# Nanobody replacements at the interface with a HepT-like protein

The target was a HepT-like domain-containing protein from Cyanophyceae.

Target sequence: MKIVLDQIDSIPEIASSPALASYINDFYKGCERISEVVAVTLDESLPQGKNWHQLLLNQVANTGDDRPPLWSQSLFLELDQYRKFRHLVLHTYSVDLDAKRVQELAYNLEPVFLKIKEDIVIFNAWLADASFQE

Starting nanobody, numbered sequentially: DVQLVESGGGVVQPGGSLRLSCVASGYSISNARVGWYRQAPGKEREKVAHIAKSNSTKYADSAKGRFTISRDESKNTVYLQMNSLRPEDTAAYYCRAVDLLILEAYWGQGTLVTVSS

Predicted complex (target, then binder):
């Protein structure tokens, strides 16, 4: 997963909000693809219906059958903010996004990404050595 | 090229036993989480049992006390010992292996178990 936070800060303000919104959307979509792989492969269950994005994030942030959470609870709370933003962008035709909110989410991308890497390291350690989970 | 091949299915009377085998090739089951699943006609596929990389086991309520899943790493094989079989156990049985190193799942083609008098 790739983050370009220094480049985000250098984007001209007039062009920043649409470009930042696109980066935020793609950032969350990447996290969601990881969540889908875990759900399909380990849980053998992928949520359906109009709320499936919320249900998927909740599913992988909880202990599954014979697996730990993919995302820690603290990271889940952060990711849920990005999910909600992506939902707003996808389900409104208004491009009058709150520029302050967009910039806040973009500013927090690097700390959230570092936390994602930490949680993925822990999850990958479990994958490699499931014998220690008991 | 990963393959899973189930065998050991057949026709058996109620109360009888069968031992299913799932032989893996192109992939080592020592790094796998492996499960047995079944699908009766007109029903959804359901998990019967699984064995984790640690060899910890879990069973569906319908299988507890009657079925035993085990692993033989020297033969790259996972077994399902099914005892005290009932007509309700009639189904196609499939094994599914998850390669925990790459997080990919593989299915076998299935073996048919029929429990009838």
């Amino acid at each position: 997963m790739k983050i370009v936070l220094d480049q985000i800060d250098s984007i001209p303000e007039i062009a920043s909000s649409p470009a930042l919104a696109s980066y935020i959307n793609d950032f969350y979509k990447g996290c969601e693809r990881i969540s889908e792989v875990v759900a399909v492969t380990l849980d053998e269950s992928l949520p359906q219906g109009k709320n499936w994005h919320q249900l998927l994030l909740n599913q992988v942030a909880n202990t599954g059958d014979d697996r730990p959470p993919l995302w820690s609870q603290s990271l889940f709370l952060e990711l849920d903010q990005y999910r909600k933003f992506r939902h707003l962008v996808l389900h409104t035709y208004s491009v009058d996004l709150d520029a302050k909110r967009v910039q806040e989410l973009a500013y927090n991308l690097e700390p959230v990404f570092l936390k994602i890497k930490e949680d993925i390291v822990i999850f990958n350690a479990w994958l490699a050595d499931a014998s220690f989970q008991e | 090229d990963v393959q899973l091949v189930e065998s050991g299915g057949g026709v058996v009377q109620p109360g009888g036993s069968l031992r299913l085998s799932c032989v893996a090739s192109g992939y080592s089951i020592s790094n796998a989480r492996v499960g047995w699943y079944r699908q009766a006609p007109g029903k959804e596929r359901e998990k019967v049992a699984h064995i984790a990389k640690s060899n910890s086991t879990k069973y569906a309520d319908s299988a507890k006390g009657r079925f035993t899943i085990s692993r033989d790493e020297s033969k790259n094989t996972v077994y399902l010992q099914m005892n005290s079989l009932r007509p309700e156990d009639t189904a196609a049985y499939y094994c599914r292996a998850v390669d925990l190193l790459i997080l990919e799942a593989y299915w076998g083609q299935g073996t048919l178990v029929t429990v009838s008098s």

All structures and binding outcomes described here come from prediction, and none was measured.

## CDR2 and neighboring loops

In the H50K/A52E/S54A mutant, the predicted interaction with the target was strengthened. H50 had hydrogen-bonded to target D66, and K50 formed a salt bridge instead, plausibly a better match for a carboxylate, although E52 brought a like charge nearby. Position 54 stayed peripheral. The pose also shifted, letting R33 and K53 hydrogen-bond to the backbones of target D66 and D129, respectively. This mutant became the incumbent, the design to beat.

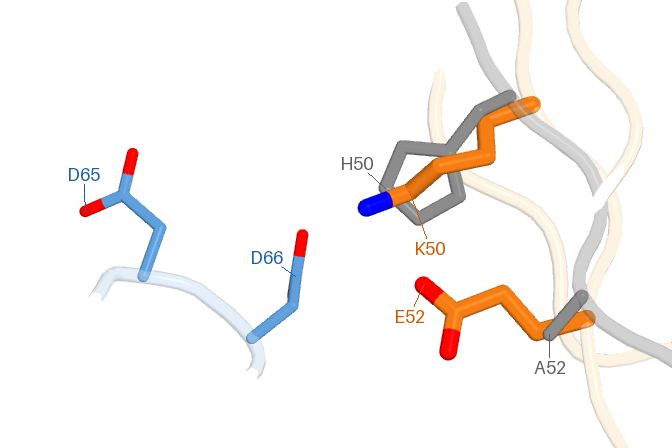
H50K and A52E near target D65 and D66, with old side chains gray, new ones orange and target residues blue. Each close-up shows one of several predicted models, with close polar atoms joined by dashes; the text follows the consensus of the predictions, so the two can differ.

With R33V/V98I/L100R, predicted affinity worsened sharply, and no reliable complex was modelled. Valine could not reproduce R33's hydrogen bond to the target D66 backbone, and I98 added bulk beside target T41. R100 put a charge where leucine had lain against target L127, A130 and S131.

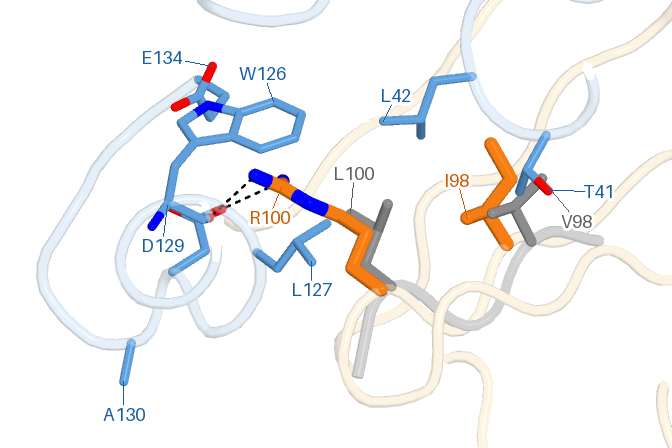
L100R and V98I with target T41, L42, L127 and A130.

A32L/A54S looked like a downgrade in silico. Position 32 had no stable target contact before or after. S54 gained a backbone hydrogen bond to target Q133, but R33 lost its bond to target D66, and K53 lost its hydrogen bond and salt bridge to target D129. Those losses may have outweighed the gain.

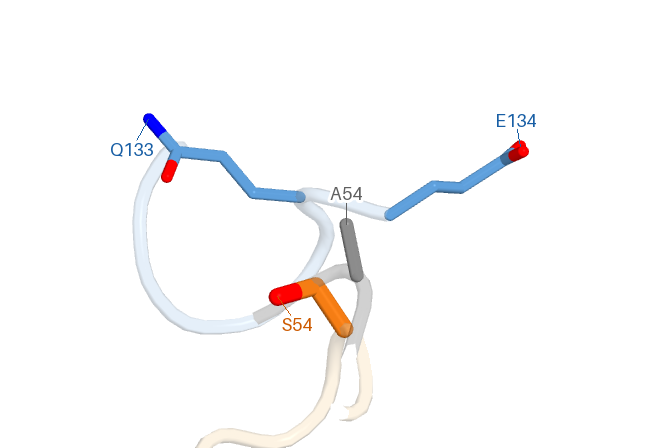
A54S beside target Q133 and E134.

In the N31R/K53P/L103V mutant, the modelled interaction was strengthened. Position 31 moved from target S131 to F132, whose ring can support arginine's long side chain. P53 gave up lysine's polar bonds to target D129 and rested against A130 and S131, perhaps stiffening CDR2. V103 kept leucine's contacts with target V37, T41, L42 and L127, but not V38. The contributions could not be separated, and all three replacements entered the incumbent.

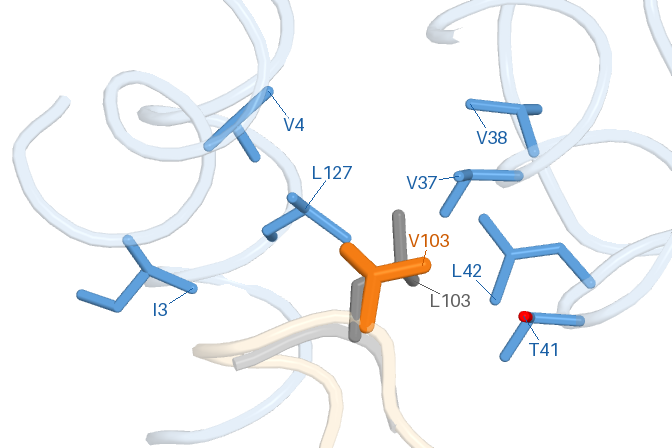
L103V among target V37, V38, T41, L42 and L127.

## CDR3 and the target helices

For R31F/L100W/V103F, computed affinity fell steeply, and the model found no dependable binding mode. F31 replaced the arginine beside target F132. L100 and V103 had both touched target L127, and two large rings may have overcrowded that surface.

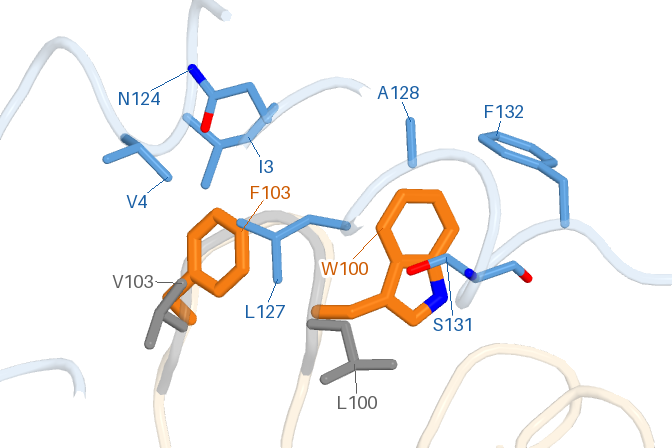
V103F and L100W overlaid on the incumbent's pose, near target I3, V4, L127 and S131.

A54S/E104R looked like an upgrade in the predictions and became the incumbent. S54 touched target Q133 as alanine had, and R104, like glutamate, only grazed target T41. R31 gained contact with target S131, while K50 fitted less closely against target D66. These small changes did not explain the gain, though reversing the charge at 104 may have suited the acidic target.

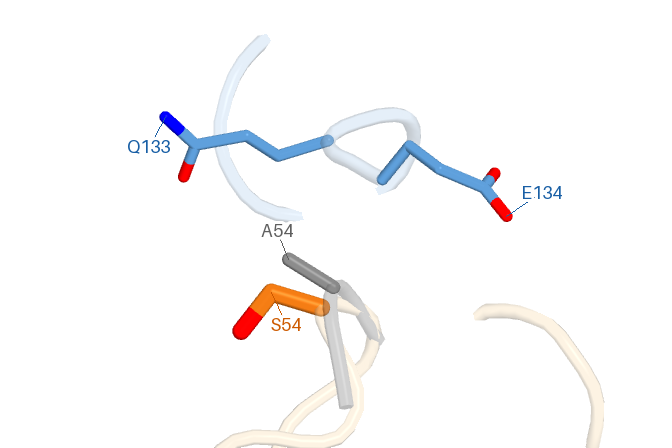
A54S with target Q133 and E134.

In the R31N/L101T/V103L mutant, the predicted interaction was weakened. N31 only brushed target S131 and F132. L101 had covered target A128, S131 and F132, whereas the smaller, polar T101 scarcely reached S131. L103 gained target V38 but lost I3 and L127. Reduced nonpolar coverage was a likely cause.

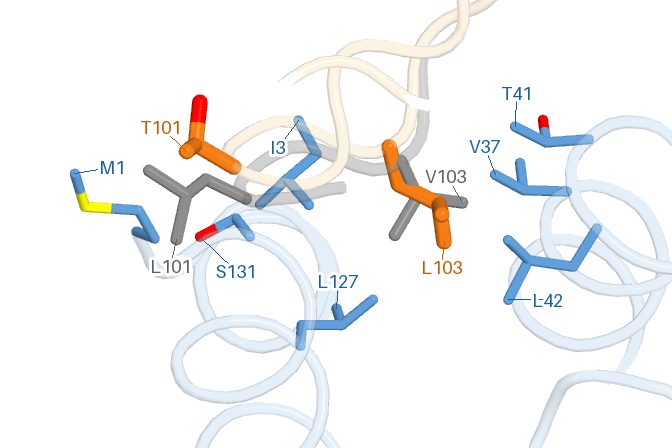
V103L and L101T near target I3, V37, L42, L127 and S131.

With R33F/E52L/L100A, expected affinity dropped greatly, and no credible pose remained. L52 removed the like charge beside target D66, but F33 could not donate arginine's hydrogen bond, and A100 was probably too short to cover target L127 and A130.

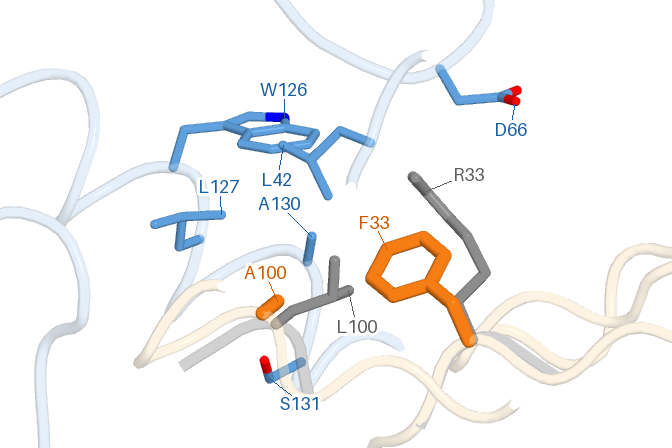
R33F and L100A overlaid on the incumbent's pose, near target D66, L127 and A130.

D99I/V103L/R104Q made little difference in silico, so the incumbent stayed. Position 99 made no lasting target contact, and Q104 remained at the edge of target T41. L103 lost target I3 and T41 but held V37, L42 and L127, suggesting that either aliphatic residue could serve there.

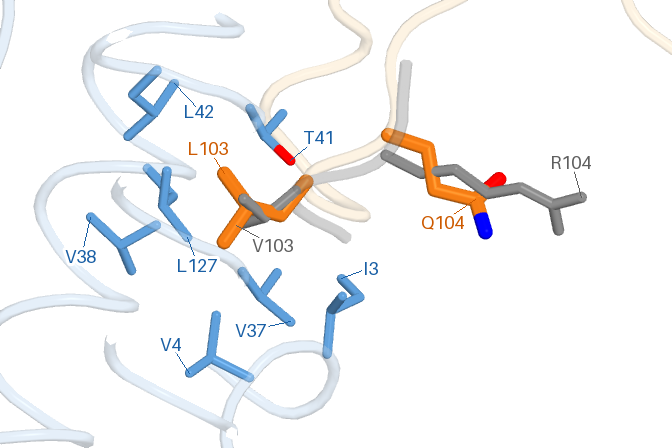
V103L and R104Q near target V37, T41, L42 and L127.

## The target's E44 loop and C-terminal segment

In the R31S/R96K mutant, the modelled interaction was greatly weakened. K96 kept the salt bridge to target E44 but lost arginine's close fit against that residue and its hydrogen bond to the target T41 backbone. Arginine's branched guanidinium group can engage several partners at once, which may explain the difference. S31 and L101 also lost target F132, so position 96 could not take all the blame.

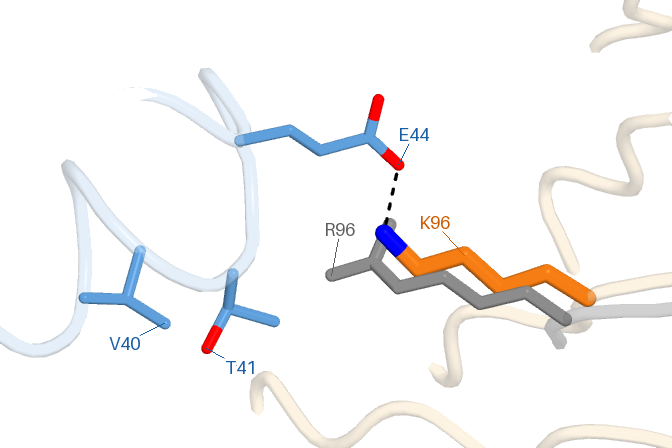
R96K with target V40, T41 and E44.

For R33S/S54D/V103G, predicted affinity worsened severely, and the nanobody could not be placed reliably. S33 was probably too short to reach the target D66 backbone, and D54 added a charge beside target Q133. G103 removed the side chain that had nestled among target I3, V37, T41, L42 and L127.

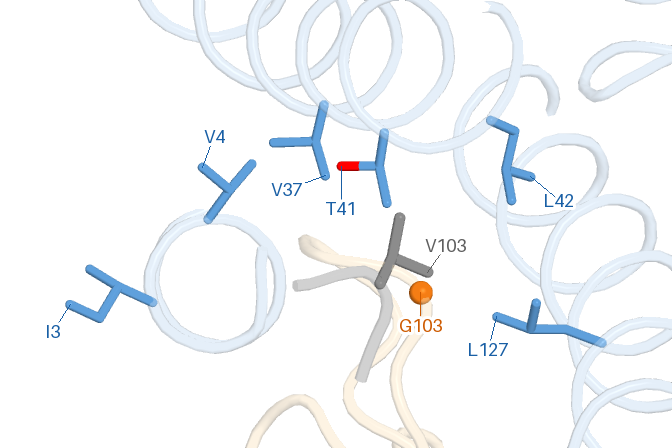
V103G among target I3, V37, T41, L42 and L127.

R31F/L100F/I102V looked like a major downgrade in silico, with no trustworthy complex. F31 replaced the arginine against target S131 and F132, and V102 shortened the side chain touching target M1 and I3. F100 remained nonpolar, but its flat ring may have fitted target L127 and A130 less well than leucine.

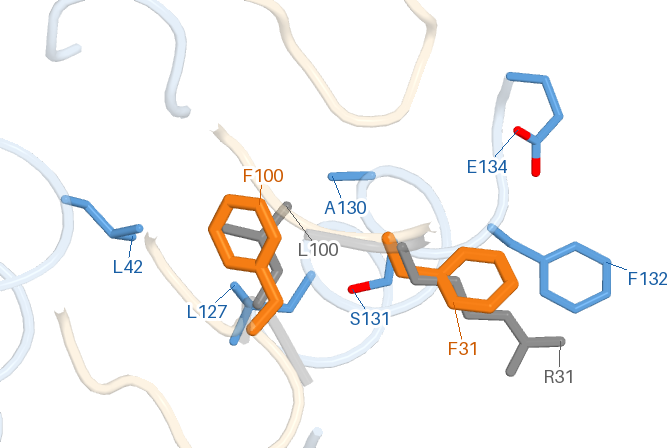
L100F and R31F near target L127, A130, S131 and F132.

In the R31Y/S54G mutant, the predicted interaction was roughly preserved, and the incumbent was retained. Y31 kept contact with target F132 but not S131, G54 only skimmed target Q133 and E134, and P53 lost target A130. Position 31 apparently did not require a positive charge.

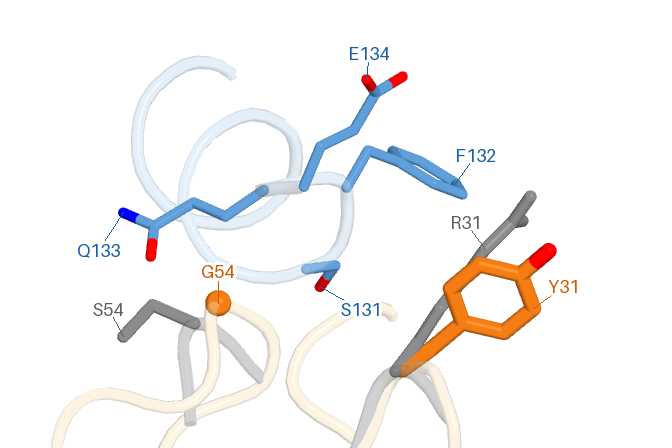
R31Y and S54G along target S131, F132, Q133 and E134.

With P53V/L101V/R104K, computed affinity worsened substantially. V53 traded target A130 for Q133, and K104 stayed marginal beside target T41. V101 lost target A128 and F132, as threonine had, suggesting that this position needed leucine's reach as well as its nonpolar character.

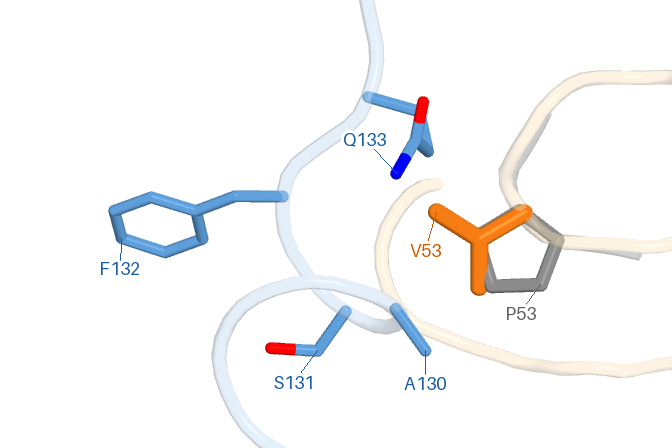
P53V with target A130, S131, F132 and Q133.

## CDR3 around target L127

L100D/V103I looked like a large downgrade in the predictions and yielded no convincing pose. I103 added only a methyl group near target V37 and L42. D100 was the likelier cause, since burying a carboxylate against target L127 and A130 would be costly.

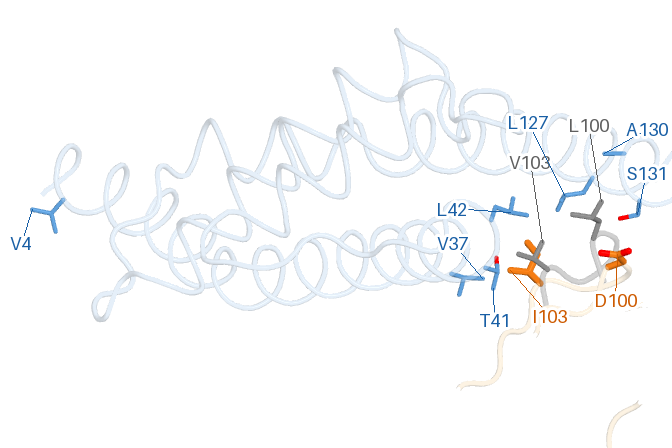
V103I and L100D near target V37, L42, L127 and A130.

In the R31N/L100V/V103L mutant, the predicted interaction was severely weakened, and no binding mode was well defined. N31, by target S131, and L103, by target V37, had earlier appeared together in a mutant that still docked. That implicated V100, which may have been too short to cover target L127 and A130.

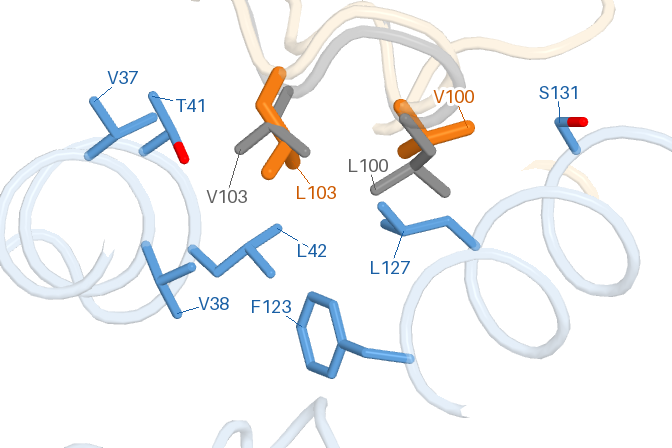
V103L and L100V near target V37, L42, L127 and S131.

For V98Q/L101I/I102Y, expected affinity fell sharply, without a reliable complex. Q98 introduced a polar group near target T41 and L42, I101 changed the branching against target A128, S131 and F132, and Y102 added a ring by target M1 and I3. Any of these could have disturbed the loop's fit.

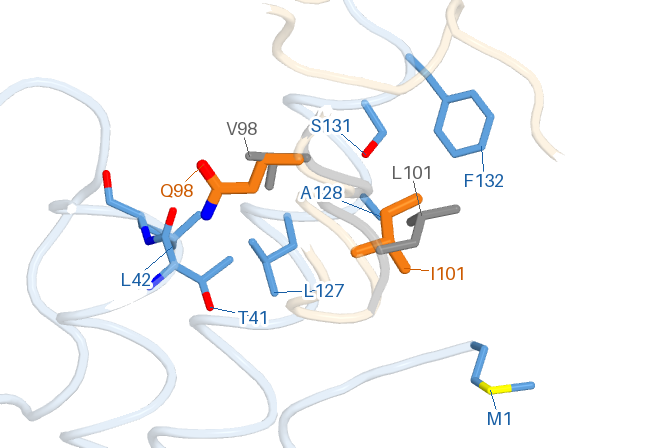
L101I and V98Q overlaid on the incumbent's pose, near target T41, L42, A128, S131 and F132.

## What the predictions favored

The best design carried N31R, H50K, A52E, K53P, L103V and E104R, with S54 restored. Its predicted binding was far better than the starting nanobody's, and its interface was modelled with moderate confidence.

Best design: DVQLVESGGGVVQPGGSLRLSCVASGYSISRARVGWYRQAPGKEREKVAKIEPSNSTKYADSAKGRFTISRDESKNTVYLQMNSLRPEDTAAYYCRAVDLLIVRAYWGQGTLVTVSS

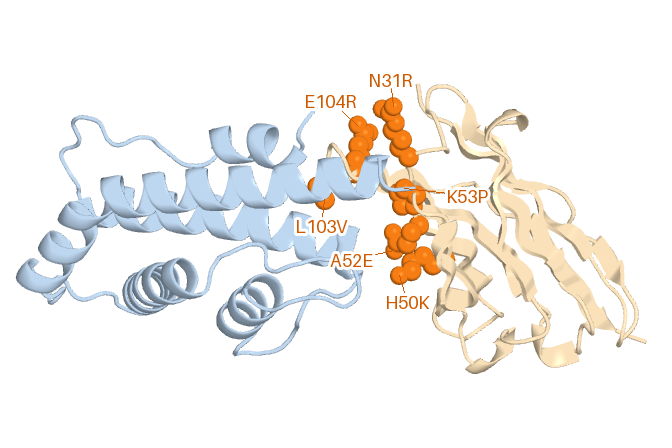
The final complex, with the target pale blue, the nanobody pale orange and side chains that differ from the start as orange spheres.

The predictions favored aliphatic CDR3 residues against the target's helices and termini: L100 on L127 and A130, L101 on A128, S131 and F132, I102 on M1 and I3, and valine or leucine at 103 among V37, L42 and L127. Basic residues suited the acidic loops. R96 engaged target E44 and the T41 backbone, with Y37 and K47 also meeting E44, while K50 and R33 held target D66. At the rim, a large residue such as arginine or tyrosine at 31 reached target F132, P53 lay against target A130 and S131, and small uncharged residues were accepted at 54.

The predictions argued against replacing R33 or L100, which always coincided with loss of a reliable pose, and against changing L101 or exchanging R96 for lysine. Aromatic residues and glycine at 103 also fared badly. Because every mutant combined replacements, these preferences remained inferences.